# Designing a minibinder against a DUF1643 domain-containing protein

A phenylalanine on a strand, followed by two aspartates in a loop, marks this site on a DUF1643 domain-containing protein from Gammaproteobacteria. Alongside runs a target helix bearing charged side chains, an isoleucine and a histidine. All structures and effects here come from prediction, and real binding may differ.

Target: MSRGRPVPHFEHVDLSNVQSCFFDDRSHRAYLKIPFAGARGSETLCVIGQNPSAADEREADKTIHYLEKLIYLKYSQYRQLIVLNLYSQVDTTKTEQAQPLHPKCEEIFNHTLGEEANFLVVFGKLKNKGQYRFLDRARQIEPLLRSKCVFKLDLGTQYAPHPGNPKIVYNNLNVGFSSYSFADIAASNA

Starting 66-residue minibinder: MSSEDRSRSREIQELIAEYRQAKAEGSDEVEGLKILVGMQIDKFRRYGDRAEARRLEAQFREAERE

Backbone model:
Amino acid sequence: MSRGRPVPHFEHVDLSNVQSCFFDDRSHRAYLKIPFAGARGSETLCVIGQNPSAADEREADKTIHYLEKLIYLKYSQYRQLIVLNLYSQVDTTKTEQAQPLHPKCEEIFNHTLGEEANFLVVFGKLKNKGQYRFLDRARQIEPLLRSKCVFKLDLGTQYAPHPGNPKIVYNNLNVGFSSYSFADIAASNA
Amino acid sequence: MSSEDRSRSREIQELIAEYRQAKAEGSDEVEGLKILVGMQIDKFRRYGDRAEARRLEAQFREAERE
């Protein structure tokens, strides 16, 4: 669940080439593709969170801005980020939804996981909450990630920290990556 | 061509029809539908009947020009 207020995309994002993909009057976001400006490597890093904020081609949220800055400054092999989420429903604090995952968004998600090689999971702790079955959804996608390079932010935890974690608070750039195993999903509540 | 290919082709043609309608209406789903059609045709080209893939590509290119 994302509650980020809009903030600008990081200054070295190639803003005119940021691409968003929404359905159902922007109530579902399939992805946000965020290229960086300037000469860099050719790789793509796919970020996987829980569910999207209203961030789009014009504005980021705190989580996306932090990741843009971290990756731009510390991981120059990446030309772009692709922001994905376990569910596609753009969350608002007043929204109750019967359908948190749009079929078209799911298709694009699965295709993207098949095509891309490098993933950074930022799930935070996973649990099932009503119609948001985050734990089950993460288990469901695990087979698509078995042959991929899957990372988490390295804070020494078994779960994959979110950039809002008290040791990061959207600004700690001295965080590396470590491998993430979907065997670690059960520990996400510890 | 197999019955599986025929079913997949029909689904792609329906998606192309959705894309056309979104364009006619000025819907902000146009780009998402365009991307989805492209993904589906690419998959069909890799794994399905080649002649049918070419027909789907032609339909899509025509829809793009409209």
């Amino acid at each position: 669940m994302s509650r980020g207020r809009p903030v600008p995309h990081f200054e070295h994002v190639d803003l005119s080439n940021v691409q968003s993909c929404f359905f159902d009057d922007r109530s579902h976001r399939a992805y946000l593709k965020i290229p960086f400006a300037g000469a860099r490597g050719s790789e793509t890093l796919c970020v996987i969170g829980q569910n999207p904020s209203a961030a789009d081609e014009r504005e980021a949220d705190k989580t996306i801005h932090y990741l843009e800055k971290l990756i731009y400054l510390k991981y120059s092999q990446y030309r772009q980020l692709i922001v994905l989420n376990l569910y596609s429903q753009v969350d608002t604090t007043k929204t109750e939804q019967a359908q948190p995952l749009h079929p078209k968004c799911e298709e694009i998600f699965n295709h993207t996981l098949g095509e891309e090689a490098n993933f950074l999971v930022v799930f935070g702790k996973l649990k099932n909450k009503g119609q948001y079955r985050f734990l089950d959804r993460a288990r469901q996608i695990e087979p698509l990630l078995r042959s991929k390079c899957v990372f988490k932010l390295d804070l020494g935890t078994q779960y994959a920290p979110h950039p809002g974690n008290p040791k990061i608070v959207y600004n700690n750039l001295n965080v590396g990556f470590s491998s993430y195993s979907f065997a670690d999903i059960a520990a996400s509540n510890a | 061509m197999s019955s599986e290919d025929r079913s997949r082709s029909r689904e792609i043609q329906e998606l192309i029809a959705e894309y056309r309608q979104a364009k006619a209406e000025g819907s902000d789903e146009v780009e998402g539908l365009k991307i989805l059609v492209g993904m589906q045709i690419d998959k069909f080209r890799r794994y399905g009947d080649r002649a049918e893939a070419r027909r789907l590509e032609a339909q899509f290119r025509e829809a793009e020009r409209e």

Substitutions are always in the binder, and each variant is compared with the parent sequence, the best design so far.

## 1. Position 29

Q: What does p.Glu29Gln, in a binder loop-facing stretch of helix 2, do?

A: Predicted affinity decreases. Glu29 packs against target Phe23 and hydrogen-bonds to the backbone of Asp24. Gln29 keeps the packing but loses the bond, which apparently matters more than relieving repulsion from Asp24's side chain.

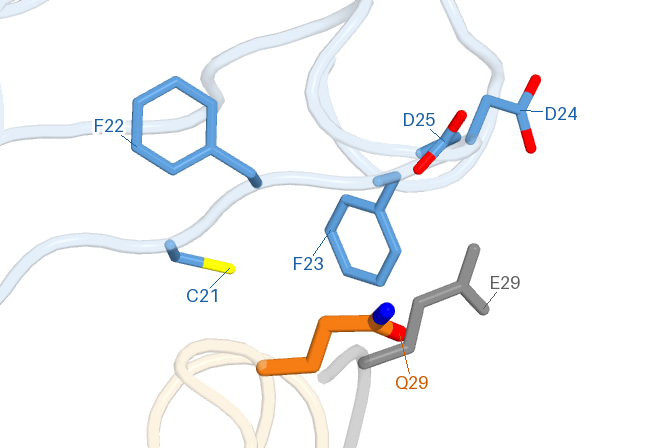
Substitution p.Glu29Gln near target Phe23, Asp24 and Asp25, with the old side chain gray, the new one orange and target residues blue. Only one of the repeated predictions is pictured each time, with dashes for its possible hydrogen bonds; the description keeps to bonds found in a majority of the models.

## 2. Positions 36 and 39

Q: How do p.Leu36Pro and p.Met39Ala in helix 2 fare?

A: They are predicted to diminish binding greatly. Leu36 lies against target Lys104, Glu107 and Ile108, and Met39 against Ile108 and His111. The variant cannot be placed reliably. Proline may distort the helix and alanine offers less surface, but their effects are not separated.

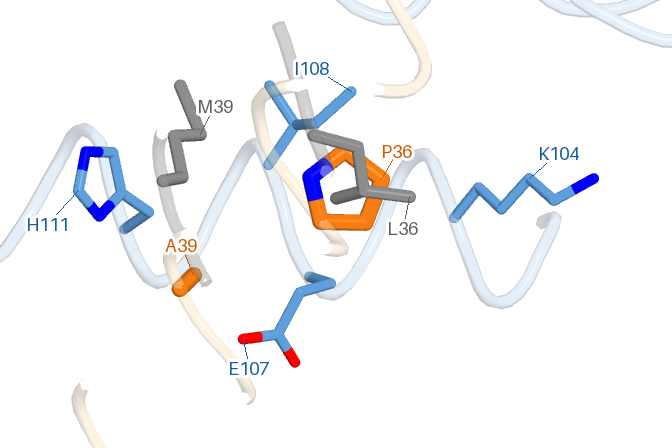
Substitutions p.Leu36Pro and p.Met39Ala beside target Lys104, Glu107, Ile108 and His111.

## 3. Positions 29 and 32

Q: What follows from p.Glu29His with p.Gly32Gln?

A: The variant is predicted to bind far worse, and its placement is uncertain. It gives up the carboxylate that bonds to the target backbone. Glutamine may also be too long for position 32, where glycine just grazes target Cys21 and Phe23.

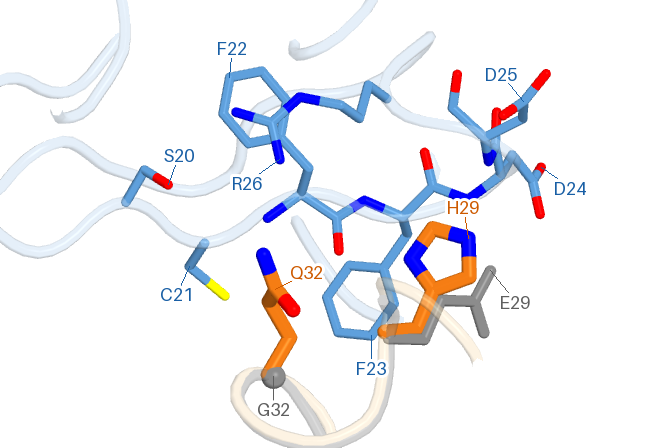
Substitutions p.Glu29His and p.Gly32Gln, overlaid on the parent's pose, near target Cys21, Phe23 and Asp24.

## 4. Position 33

Q: What is the effect of p.Leu33Tyr?

A: It is predicted to destabilize the complex. Leu33 fits against target Phe23 and Lys104. Tyrosine's larger, rigid ring may not suit that space, though the model offers no dependable arrangement to confirm this.

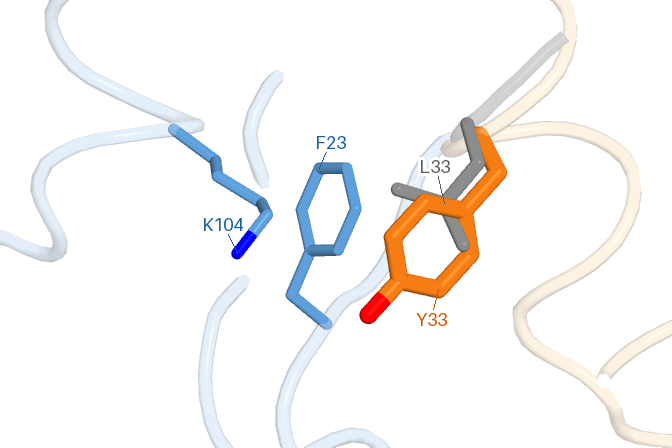
Substitution p.Leu33Tyr beside target Phe23 and Lys104.

## 5. Position 39

Q: How does p.Met39Val compare?

A: Predicted affinity increases. Methionine touches target Ile108 and His111, whereas valine touches only His111, so the contacts do not explain the gain. A compact side chain may have less flexibility to lose on binding. Val39 enters the parent sequence.

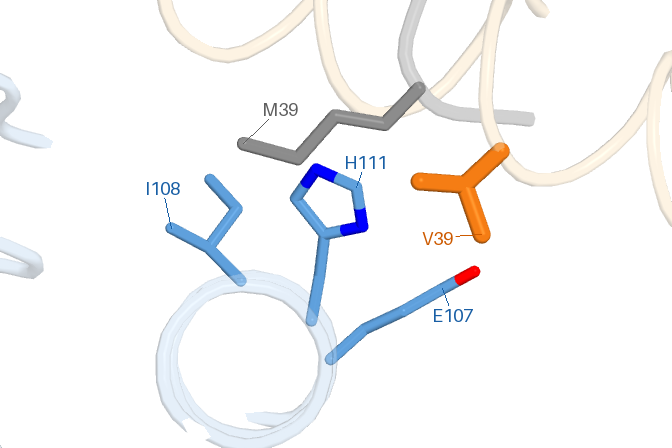
Substitution p.Met39Val near target Glu107, Ile108 and His111.

## 6. Positions 36 and 40

Q: What happens with p.Leu36Phe and p.Gln40Arg?

A: The pair is predicted to boost binding, and both are kept. Phe36 presents a broader surface to the same target residues, Lys104, Glu107 and Ile108. Arg40 replaces glutamine's hydrogen bond to Glu107 with packing and a salt bridge. Either could drive the gain.

Elsewhere, binder Ile35 gains contact with target Gln19 and Cys21, while Leu33 leaves Phe23 and Glu18 loses its salt bridge to Lys104. Binder Asp28 loses its own to Arg26 and sits near the like-charged Asp25.

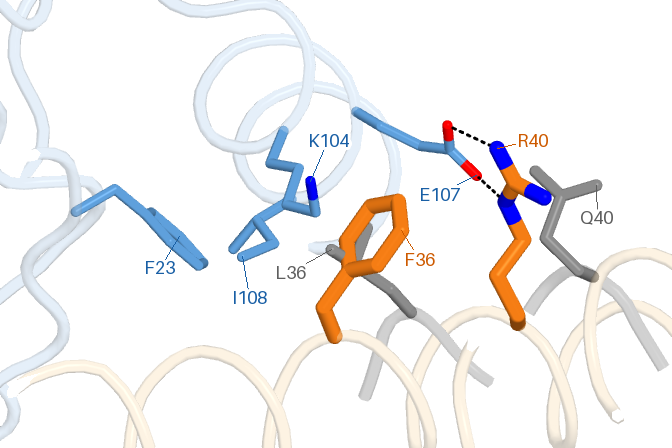
Substitutions p.Leu36Phe and p.Gln40Arg beside target Phe23, Lys104, Glu107 and Ile108.

## 7. Positions 40 and 42

Q: Where do p.Arg40Asn and p.Asp42Tyr lead?

A: Predicted affinity decreases sharply. Asn40 makes only a hydrogen bond to target Glu107, in place of the salt bridge and packing. Tyr42 packs against His111 and Glu115 and bonds to Glu115, but loses aspartate's hydrogen bond to His111. The new contacts apparently cannot offset the losses, even with the repulsion between Asp42 and Glu115 gone.

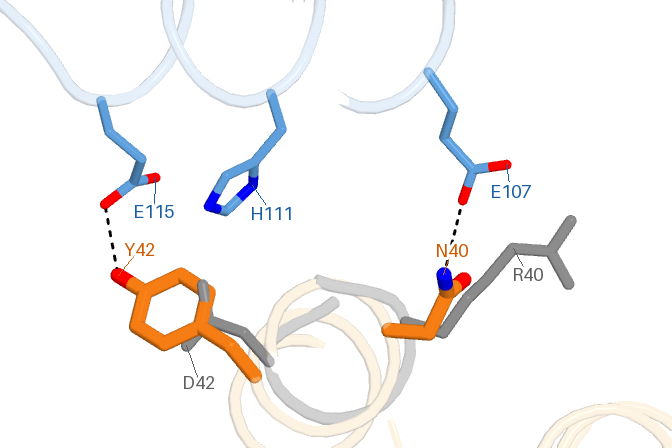
Substitutions p.Arg40Asn and p.Asp42Tyr near target Glu107, His111 and Glu115.

## 8. Positions 29 and 32

Q: What do p.Glu29Lys and p.Gly32Ser do together?

A: They are predicted to destabilize the complex severely, with no trustworthy placement. Lysine might seem suited to target Asp24 and Asp25, but it cannot accept a backbone hydrogen bond as glutamate can. Serine adds a hydroxyl near Cys21, Phe22 and Phe23. This variant alone cannot apportion the loss.

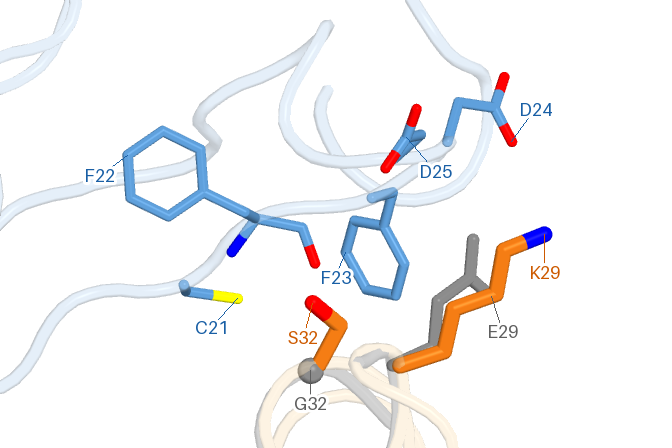
Substitutions p.Glu29Lys and p.Gly32Ser, overlaid on the parent's pose, near target Cys21 through Asp25.

## 9. Positions 29 and 36

Q: How does p.Glu29Ser with p.Phe36Arg perform?

A: This variant is predicted to bind much worse, and the model cannot settle its position. Serine may be too short to reach the target's Asp24 backbone, while arginine puts a positive charge where the ring meets Lys104 and Ile108.

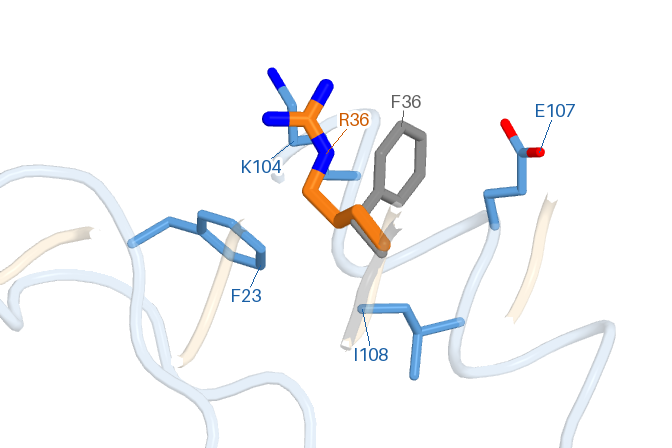
Substitution p.Phe36Arg, overlaid on the parent's pose, beside target Lys104, Glu107 and Ile108.

## 10. Position 32

Q: What does p.Gly32Ser do by itself?

A: It is predicted to stabilize the complex and joins the parent sequence. Where glycine scarcely reaches the target strand, serine packs against Cys21, Phe22 and Phe23 and hydrogen-bonds to the Phe22 backbone. Binder Glu29 also gains a bond to the Asp25 backbone. A small hydroxyl seems to fit this gap, which points to Lys29 as the likely problem in variant 8.

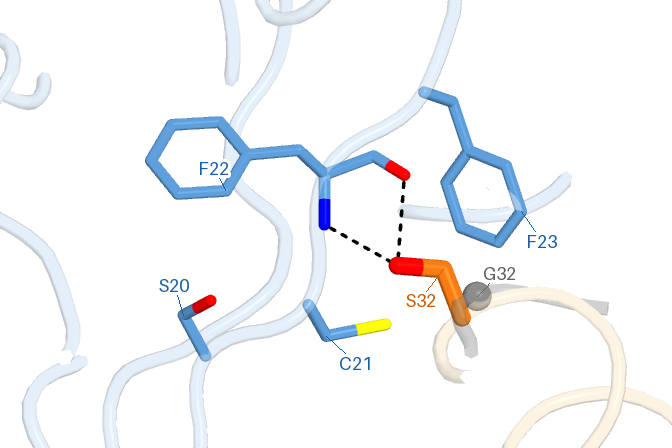
Substitution p.Gly32Ser beside target Ser20, Cys21, Phe22 and Phe23.

## 11. Positions 36 and 39

Q: What comes of p.Phe36Asp and p.Val39Leu?

A: Predicted affinity decreases steeply, and no reliable arrangement emerges. Aspartate removes the ring from target Ile108 and brings negative charge near Glu107, a plausible cause. Leucine's extra bulk beside His111 may also contribute.

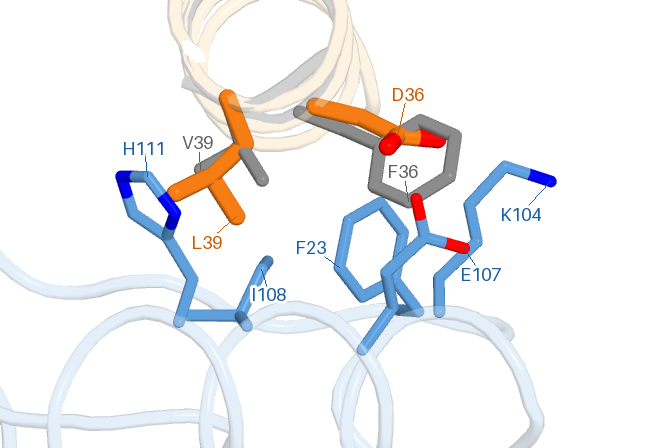
Substitutions p.Phe36Asp and p.Val39Leu, overlaid on the parent's pose, near target Lys104, Glu107, Ile108 and His111.

## 12. Positions 35 and 42

Q: How do p.Ile35Met and p.Asp42Asn affect the design?

A: They are predicted to diminish binding substantially. Ile35 packs against target Gln19, Cys21 and Tyr31, but methionine retains only Tyr31. Asn42 stays against His111 without the hydrogen bond. As in variant 7, removing the charge near Glu115 does not rescue the pair, though neither substitution is isolated.

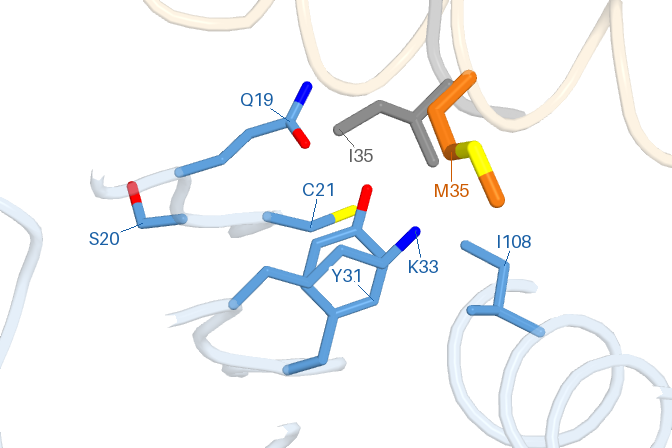
Substitution p.Ile35Met near target Gln19, Cys21 and Tyr31.

## 13. Position 15

Q: What is the result of p.Leu15Ile in helix 1?

A: Predicted affinity is essentially unchanged, so the parent sequence stays. Leu15 only brushes target Lys104, and isoleucine makes no lasting contact. Binder Glu29's bond to Asp25 and Arg40's packing on Glu107 also disappear, at little apparent cost.

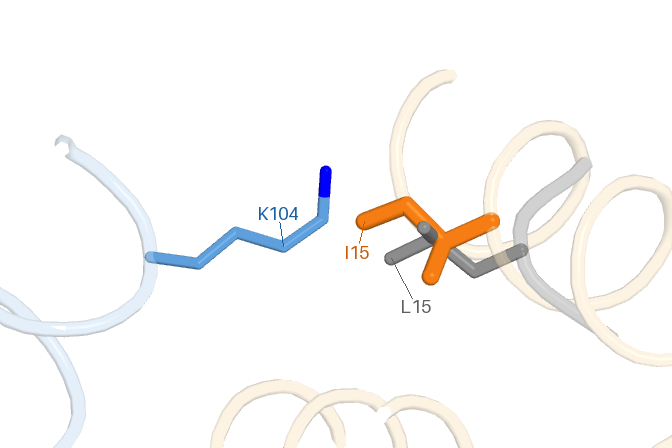
Substitution p.Leu15Ile near target Lys104.

## 14. Positions 36 and 39

Q: What about p.Phe36Ala with p.Val39Met?

A: The variant is predicted to bind far worse. Ala36 loses the packing on target Lys104, Glu107 and Ile108 and only skims Phe23, and binder Lys43 loses a salt bridge to Glu107. Met39 reaches Ile108 again, and binder Glu18 and Leu33 regain contacts, without making up the difference. Losing the ring probably matters most, though methionine also trails valine in variant 5.

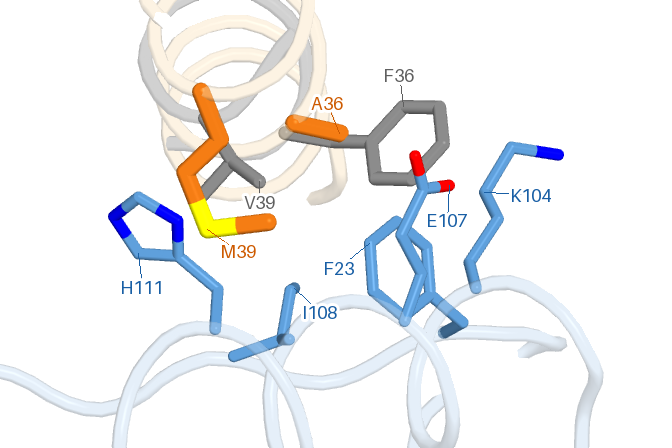
Substitutions p.Phe36Ala and p.Val39Met near target Phe23, Lys104, Glu107, Ile108 and His111.

## 15. Positions 15 and 30

Q: What do p.Leu15Ser in helix 1 and p.Val30Ala in helix 2 do?

A: Predicted affinity increases, and both are carried forward. Neither new residue touches the target consistently, so the effect is probably indirect. Smaller side chains may let the helices settle differently: binder Glu18 regains its salt bridge to target Lys104, and Leu33 packs against Phe23 and Lys104. Meanwhile, Glu29's bond to Asp25 goes, as do Arg40's packing and Lys43's salt bridge with Glu107.

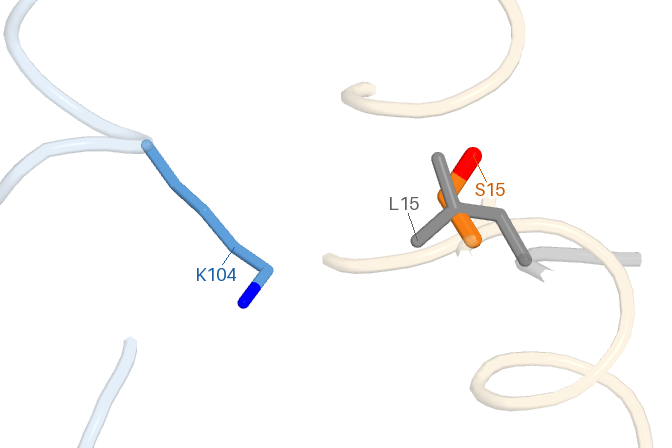
Substitution p.Leu15Ser near target Lys104.

## 16. Positions 24 and 43

Q: What follows from p.Ala24Arg in helix 1 and p.Lys43Asp in helix 2?

A: The variant is predicted to bind about as well as the parent sequence and is not adopted. Binder position 24 stays clear of the target. Asp43 adds a hydrogen bond to target His111, and Val39 now touches Ile108, but these contacts bring no evident net gain.

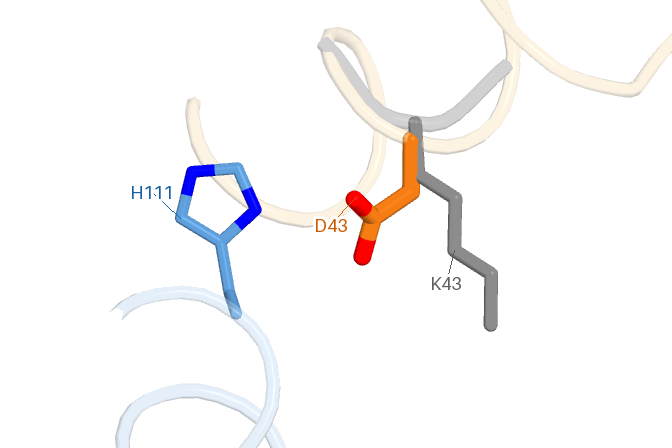
Substitution p.Lys43Asp beside target His111.

## What this target wants

Variant 15 is the best overall, carrying p.Leu15Ser, p.Val30Ala, p.Gly32Ser, p.Leu36Phe, p.Met39Val and p.Gln40Arg. Its interface is modelled confidently, and it is predicted to bind far better than the starting design.

Final sequence: MSSEDRSRSREIQESIAEYRQAKAEGSDEAESLKIFVGVRIDKFRRYGDRAEARRLEAQFREAERE

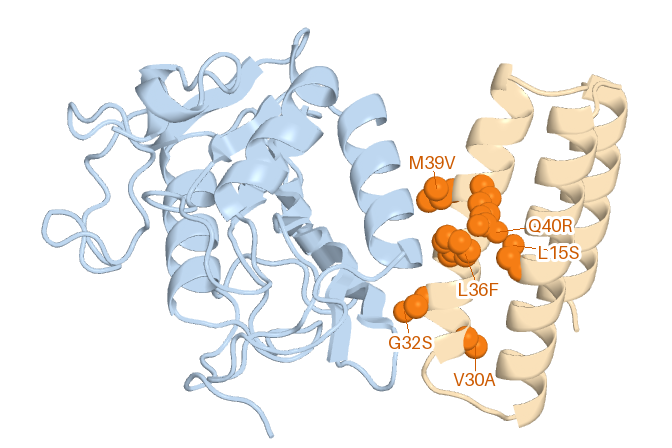
The final complex, with the target pale blue, the binder pale orange and side chains that differ from the start shown as orange spheres.

The predictions favor an interface carried by binder helix 2. Toward the target's strands and loop, they favor Glu29 for the Asp24 backbone, a small Ser32 for the Phe22 backbone, Leu33 against Phe23 and Lys104, and a branched Ile35 against Gln19, Cys21 and Tyr31.

Toward the target helix, they favor a large hydrophobic Phe36 over Ile108, a compact Val39 and a hydrogen-bonding Asp42 at His111, and a positive Arg40 for Glu107. Binder Glu18 and Arg46 add salt bridges to Lys104 and Glu115, though neither is varied here. Small residues at binder positions 15 and 30 help as a pair.

The predictions argue against glutamine at 29 and tyrosine at 33. Paired substitutions also suggest avoiding proline, alanine or a charge at 36, a long side chain at 32, and the removal of Glu29 or Asp42 merely because a like charge lies nearby.